Tuning a nanobody against phage baseplate assembly protein V

The target was phage baseplate assembly protein V from Pseudomonas, and the binder was a nanobody, numbered here straight along its chain rather than by an antibody scheme.

Target sequence: MNSIAEILRLLENLIRFGTVAEVQHAPPRVRVKTGELTTTWLPWLAFRAGADQEWDPPTVGEQVLLLSPSGQLANGVAITGLFSDQIPANGDRAAL

Starting nanobody: QVQLVESGGGLVQAGGSLRLSCAASRSIDSLPYIGWYRQAPGKQRELVADIMIDGSIYYADSVKGRFTIARDNAKNTAYLQMNSLKPEDTAVYYCNADEDYLDARELWGQGTQVTVSS

In silico complex, binder last:
């Protein structure tokens, strides 16, 4: 049974900002710092992850979004590659 | 605070088997992550196998097909069954767990020695 408070908690967990706290390459996982908390190991999103694969692992301090389907943190995925003040973009124009 | 105690290590001849146990002080089905790591002398600690609460399992290539990780929720224990042991598997084996999804604290047991003689 889901109370209104539980539903609001799940809604809050759908999308969270965070930063990469720790990286594991085999298997490819990250721990993410979100607020004062650090997640368990979560997968990161690769651009291609089928027969063709992209391998460009995130680095510690990189800003991410945590997406958790139905607000279930156990199913969370880190989407990497957000530019941030801590690690600003290395480009500043349309083409380099 | 969750506490982890490893057991089941020892001396075994190459080709033999051992089963490591990691007993947890809290219900093991509430832990989002349980992993087995090993460290040989002069080497860095490496992930051997782990299991997520959703049942997802990983094995390092060096042990795939020989080692099996499992949970026994009735006994609050995670197991690492190690078959076809090789001298290269000689190491101290550590159990590791996270207490929660968002408040994960790295918890380690004290380790159990596995020695594989040729």
């Amino acid at each position: 049974m889901n109370s209104i408070a539980e539903i609001l908690r799940l809604l809050e967990n759908l999308i969270r900002f965070g930063t990469v706290a720790e990286v594991q390459h085999a298997p490819p996982r990250v721990r993410v710092k979100t607020g004062e908390l650090t997640t368990t190991w979560l997968p990161w999103l690769a651009f291609r992850a089928g027969a063709d694969q992209e391998w460009d692992p995130p680095t510690v301090g990189e800003q991410v979004l945590l997406l958790s389907p139905s607000g279930q943190l156990a199913n969370g995925v880190a989407i990497t590659g957000l530019f941030s003040d801590q690690i600003p973009a290395n480009g500043d124009r349309a083409a380099l | 605070q969750v506490q982890l105690v490893e057991s089941g290590g020892g001396l075994v001849q190459a080709g033999g088997s051992l089963r490591l146990s990691c007993a947890a002080s809290r219900s093991i089905d509430s832990l989002p992550y349980i992993g087995w790591y090993r460290q040989a002398p002069g080497k860095q600690r490496e992930l051997v196998a782990d299991i997520m609460i959703d049942g997802s399992i990983y094995y390092a290539d060096s042990v795939k097909g020989r080692f099996t990780i499992a949970r026994d929720n009735a006994k609050n224990t995670a197991y690492l069954q190690m078959n076809s042991l090789k001298p290269e598997d000689t190491a101290v084996y550590y159990c590791n767990a996270d207490e929660d999804y968002l408040d994960a604290r790295e918890l380690w047991g004290q380790g159990t020695q596995v020695t594989v003689s040729s």

Every structure and every effect on binding below was computed by a prediction model, and none was measured.

The first mutant combined Y33→M in CDR1 with L102→D and A104→V in CDR3. Y33 had rested on the target's W41, L102 had touched its L37 and L73, and both L102 and A104 had made backbone hydrogen bonds to its T38. Carrying these mutations, the nanobody was predicted to bind better than the starting design, and it became the current lead.

M33 stayed on W41, D102 gave up the leucine's contacts for a salt bridge to the target's R9, and V104 kept its backbone bond while reaching T39 and T40. Elsewhere, the binder's Y37 gained a hydrogen bond to Q24, M52 met W41, and D103 bonded to the backbone of T38, while Y101 lost a backbone bond to T40. Charge pairing and a fuller fit against the threonines may both have helped, though this mutant could not separate them.

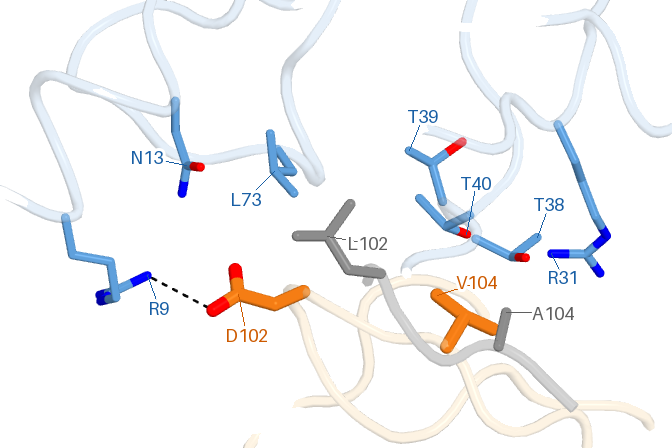
L102→D and A104→V near the target's R9, T38, T39 and T40, with old side chains in gray, new ones in orange and target residues in blue. These views use one predicted model apiece and draw its polar contacts as dashes; the description keeps to bonds found in a majority of the models.

Next came I53→M in CDR2, with Y101→G and D102→R. I53 and Y101 had both leaned on the target's A74, and D102 had paired with R9. Predicted affinity fell steeply from the current lead, and the model could no longer place the nanobody reliably. An arginine facing R9 would turn attraction into repulsion, a plausible cause, although either of the other mutations could have contributed.

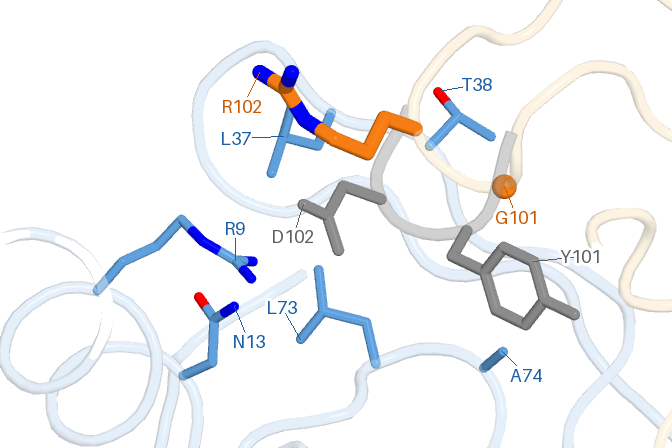
D102→R and Y101→G overlaid on the lead's pose, near the target's R9, N13, L73 and A74.

Y101→I was then tried alone, replacing the ring that lay against the target's A74. This mutant roughly tied with the current lead on predicted affinity and was not kept. The isoleucine only grazed Q72, L73 and A74, which suggested that the tyrosine's contact had been worth little.

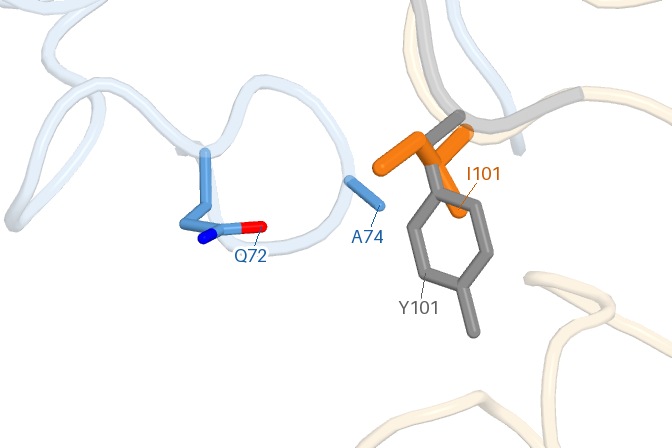
Y101→I beside the target's Q72 and A74.

The following mutant paired M33→P with D98→N. M33 had sat on the target's W41, while D98, in CDR3, had formed a salt bridge with R31 and both touched and hydrogen-bonded to T40. Under these mutations, the modelled interface became much weaker than the lead's, with no dependable binding position. Asparagine lacks the charge for a salt bridge, and proline constrains the backbone and has less reach than methionine, so either could have been responsible.

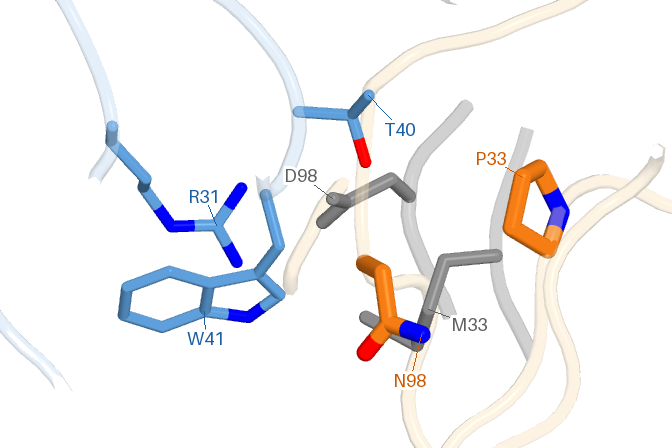
D98→N and M33→P overlaid on the lead's pose, near the target's R31, T40 and W41.

M33→I and D98→E revisited the same contacts with the target's W41, R31 and T40, together with I53→S at the residue touching A74. This set was predicted to leave the nanobody a far poorer binder than the current lead, and its placement was uncertain. Glutamate keeps the charge but carries it farther out, and isoleucine is hydrophobic like methionine but branches near the backbone. Shape may therefore have mattered as well as chemical class.

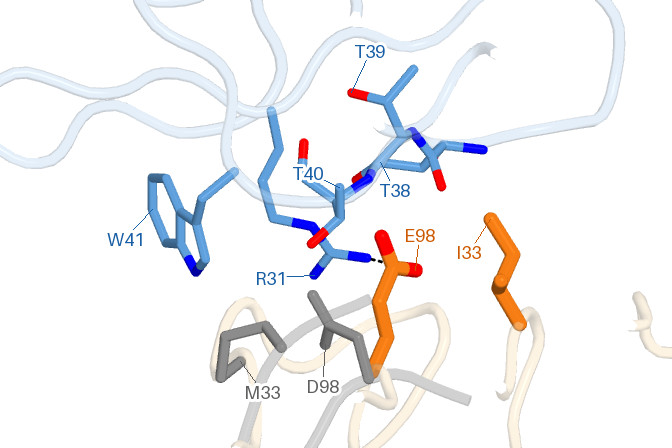
D98→E and M33→I near the target's R31, T40 and W41.

I53→S appeared again, this time with D29→S in CDR1. I53 had touched the target's A74, whereas D29 had no lasting contact. Carrying this pair, the nanobody was essentially unchanged in predicted binding, and the lead stayed as it was. Neither serine engaged the target steadily. The A74 contact seemed dispensable, which pointed to M33→I, D98→E or both as the trouble in the previous mutant.

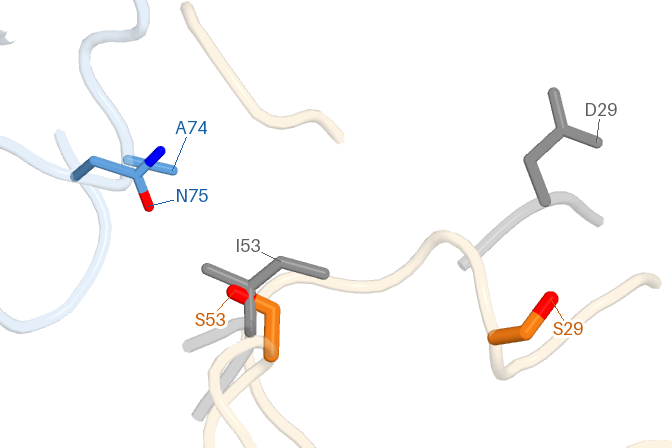
I53→S and D29→S, shown with the target's A74 and N75.

D100→G and R105→K changed two CDR3 residues that had no steady contact with the target. Computed affinity improved over the current lead, and this mutant took its place. The new residues did not engage the target either, but the binder's D102 gained hydrogen bonds to the target's N13 and the backbone of L73. The effect was probably indirect. Glycine might have let the loop settle differently, though the lysine's share was never tested separately.

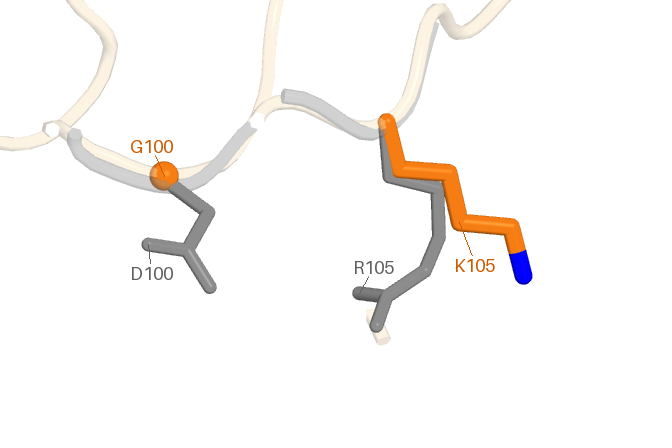
D100→G and R105→K, with no target residue close enough to be drawn.

L31→F enlarged a CDR1 residue that had made no persistent contact with the target. On predicted affinity, the mutant came out about level with the current lead, and it was set aside. The binder's Y101 picked up a side contact with the target's A74, but F31 itself found no steady partner, which likely explained why the extra bulk achieved so little.

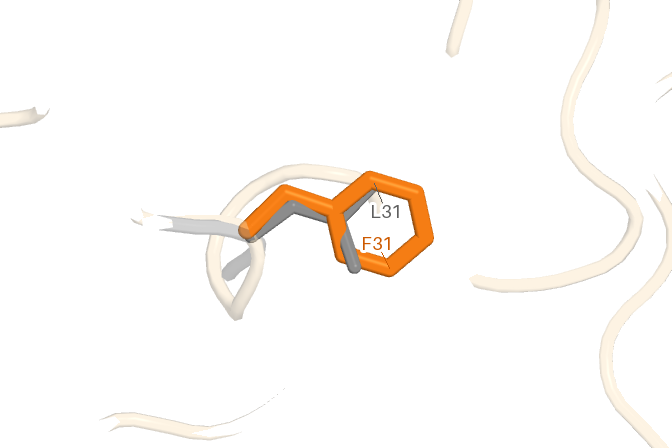
L31→F, with no target residue near enough to be shown.

Y101→I was then tried on the lead that carried G100 and K105, where the tyrosine made a backbone hydrogen bond to the target's A74. Under this mutation, the modelled interface became stronger, and the mutant became the current lead. I101 merely brushed R9, and D102 lost its bond to the backbone of L73, so the contacts did not explain the gain. The same mutation had been neutral earlier, suggesting that its value depended on the surrounding loop.

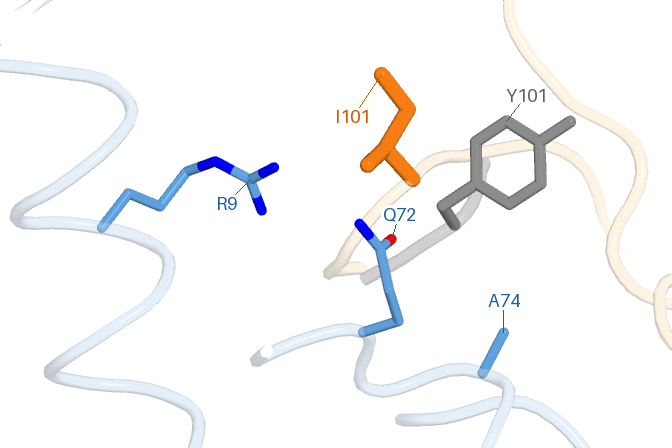
Y101→I near the target's R9, Q72 and A74.

D102→T and D103→N removed neighboring negative charges from CDR3. D102 had paired with the target's R9, hydrogen-bonded to N13 and touched L73, while D103 had lain against L37 and bonded to the backbone of T38. The pair was predicted to make the nanobody a much poorer binder than the current lead. T102 and N103 still touched L73 and L37, respectively, but the salt bridge and hydrogen bonds were gone. Contact with the leucines was apparently not enough without those polar links.

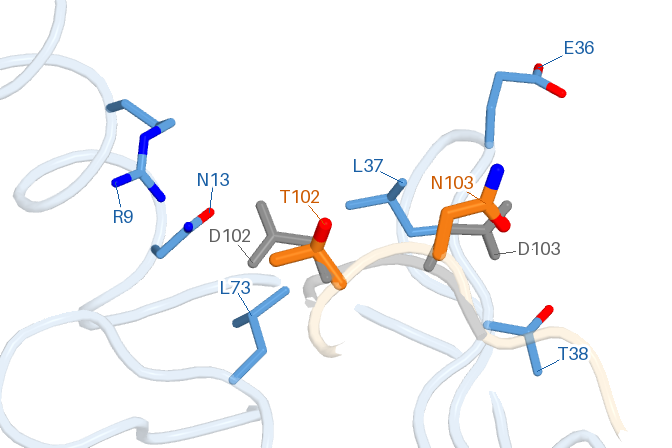
D102→T and D103→N near the target's R9, N13, L37, T38 and L73.

In CDR2, M52→F was combined with I53→D. M52 had rested on the target's W41, and I53 had by now only skimmed A74 and N75. With these mutations, the nanobody was badly impaired in predicted binding relative to the lead, and the model found no convincing way to dock it. A rigid ring may have fitted poorly where flexible methionine met the tryptophan. Position 53 had tolerated serine, but a charge there could also have been costly.

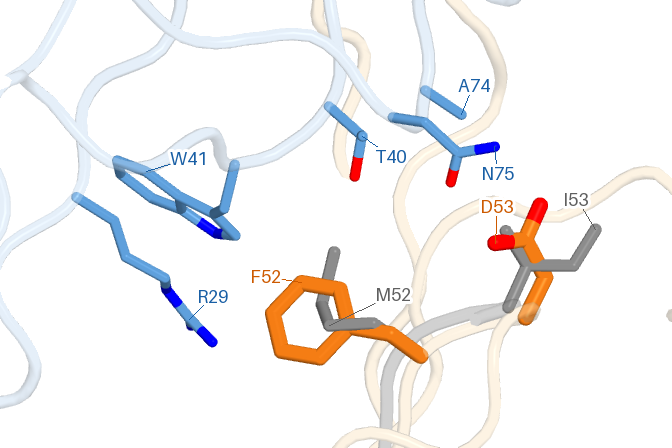
I53→D and M52→F overlaid on the lead's pose, near the target's W41, A74 and N75.

Another mutant brought together M52→I, D103→Y and V104→I. M52 had contacted the target's W41, D103 had engaged L37 and the T38 backbone, and V104 had bonded to that backbone while nestling against T39 and T40. Predicted affinity declined sharply from the current lead, and no trustworthy arrangement emerged. Larger side chains could have crowded CDR3 away from T38, or branching at position 52 could have spoiled the fit to W41.

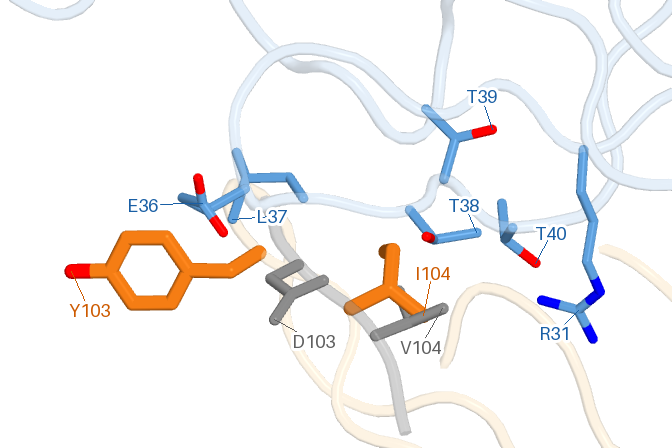
V104→I and D103→Y near the target's L37, T38, T39 and T40.

D102→L, on its own, restored the starting residue in place of the aspartate that engaged the target's R9, N13 and L73. Against the current lead, this mutant lost heavily on predicted affinity. The leucine touched L37 and L73, and the binder's I101 gained contacts with L73 and A74 and a backbone bond to T40. However, the links to R9 and N13 vanished, P32 left A74, M33 left W41, and D103 lost its bond to T38.

This single mutation isolated the importance of D102. Its carboxylate appeared to anchor the loop in a way that also supported contacts elsewhere, consistent with the poor predictions for the mutants containing threonine or arginine there.

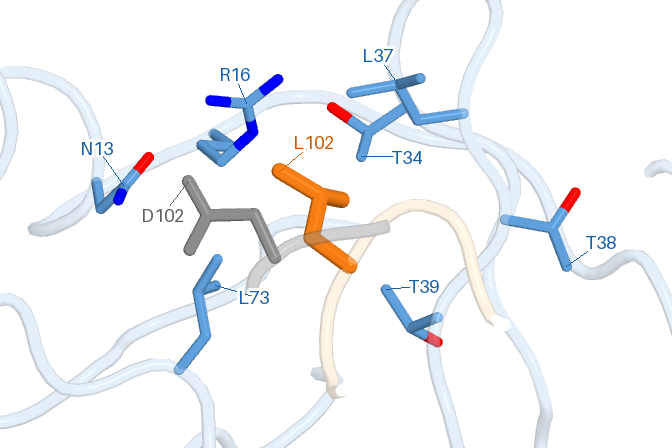
D102→L near the target's N13, L37, T38 and L73.

P32→L in CDR1 was tested with D103→H. P32 had sat against the target's T40 and A74, and D103 had held its contacts with L37 and the T38 backbone. Under this pair, the computed interface became far weaker than the lead's, and the nanobody's position was left unresolved. Leucine would add bulk and remove proline's rigidity, while histidine might not reproduce the aspartate's hydrogen bond. The two effects could not be told apart.

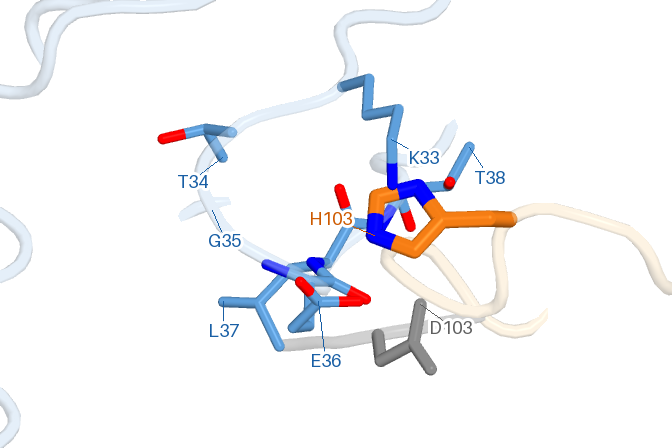
D103→H overlaid on the lead's pose, near the target's E36, L37 and T38.

I101→P and E106→Q both fell in CDR3. I101 had only lightly touched the target's R9, whereas E106 had formed a salt bridge with R31. Together they were predicted to leave a far poorer binder than the current lead, with no reliable placement. Glutamine would forfeit the charge pairing, and proline might bend the loop just before D102.

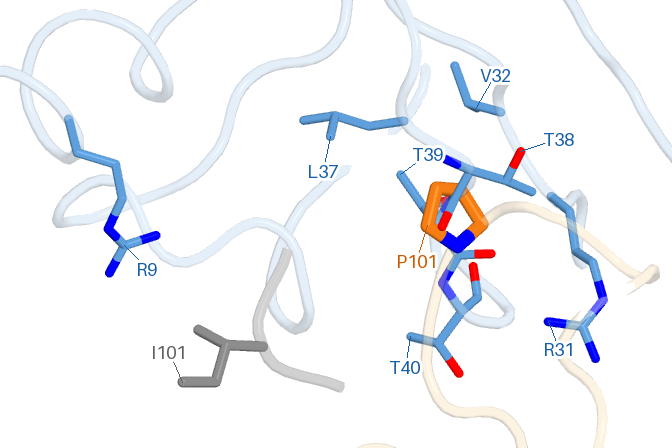
I101→P overlaid on the lead's pose, near the target's R9, L37, T38 and T40.

Y58→S shortened the CDR2 side chain that lay against the target's A26 and P27. Carrying this mutation alone, the nanobody was greatly impaired in predicted binding compared with the lead, and it could not be docked with confidence. Aromatic rings often stack well against proline, and serine was probably too small to cover that surface.

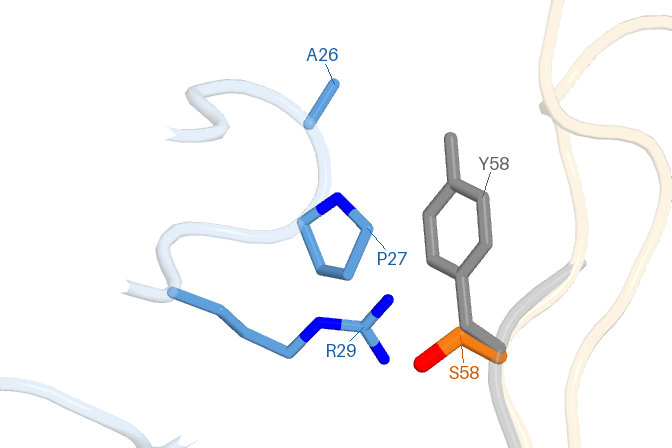
Y58→S overlaid on the lead's pose, near the target's A26, P27 and R29.

M33→D put a negative charge at the residue resting on the target's W41. Predicted affinity dropped far below that of the current lead, again without a credible binding position. Tyrosine and methionine had both reached the tryptophan, whereas a short, charged aspartate would likely cover it poorly and be costly to bury.

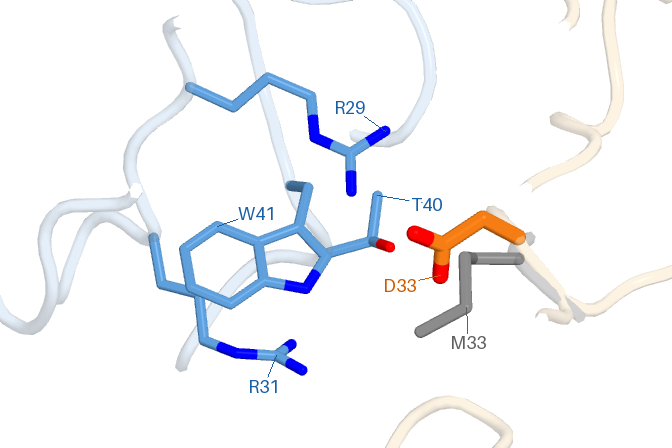
M33→D overlaid on the lead's pose, near the target's R29, R31 and W41.

The best design overall thus carried Y33→M, D100→G, Y101→I, L102→D, A104→V and R105→K. It was predicted to bind far better than the starting nanobody, though confidence in its modelled interface was only moderate.

Final nanobody: QVQLVESGGGLVQAGGSLRLSCAASRSIDSLPMIGWYRQAPGKQRELVADIMIDGSIYYADSVKGRFTIARDNAKNTAYLQMNSLKPEDTAVYYCNADEGIDDVKELWGQGTQVTVSS

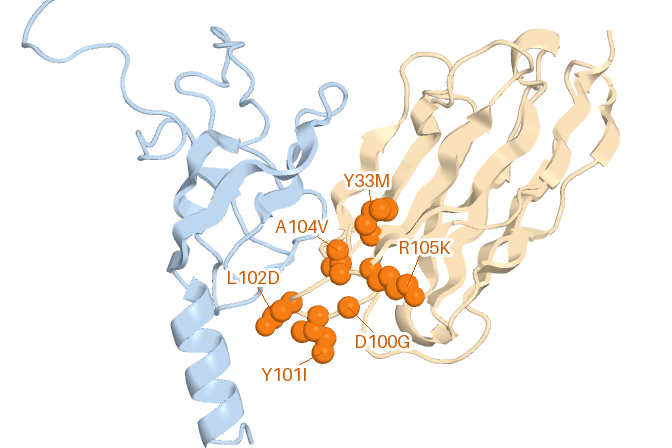
The whole final complex, with the target in pale blue, the binder in pale orange and the side chains that differ from the start as orange spheres.

For this target, the predictions favored acidic side chains facing its arginines. The clearest case was the binder's D102, which met R9 and N13. D98 and E106 paired with R31 but were changed only alongside other residues, and D50 paired with R29 but was never varied, nor was Y37, which bonded to Q24. Along the target's L37 to T40, the favored arrangement was D103 and a compact V104, both bonded to the T38 backbone, with P32 against T40.

The predictions also favored covering the target's nonpolar patches, with an aromatic Y58 on A26 and P27 and flexible methionines at binder positions 33 and 52 on W41. The clearest things to avoid were leucine at 102, aspartate at 33 and serine at 58. Less certainly, since the evidence came from combined mutations, the predictions argued against changing the length or charge of D98, replacing D103, or putting rigid or branched residues at 52. Positions 29, 31 and 53 tolerated some change, while G100, I101 and K105 were favored despite making little direct contact with the target.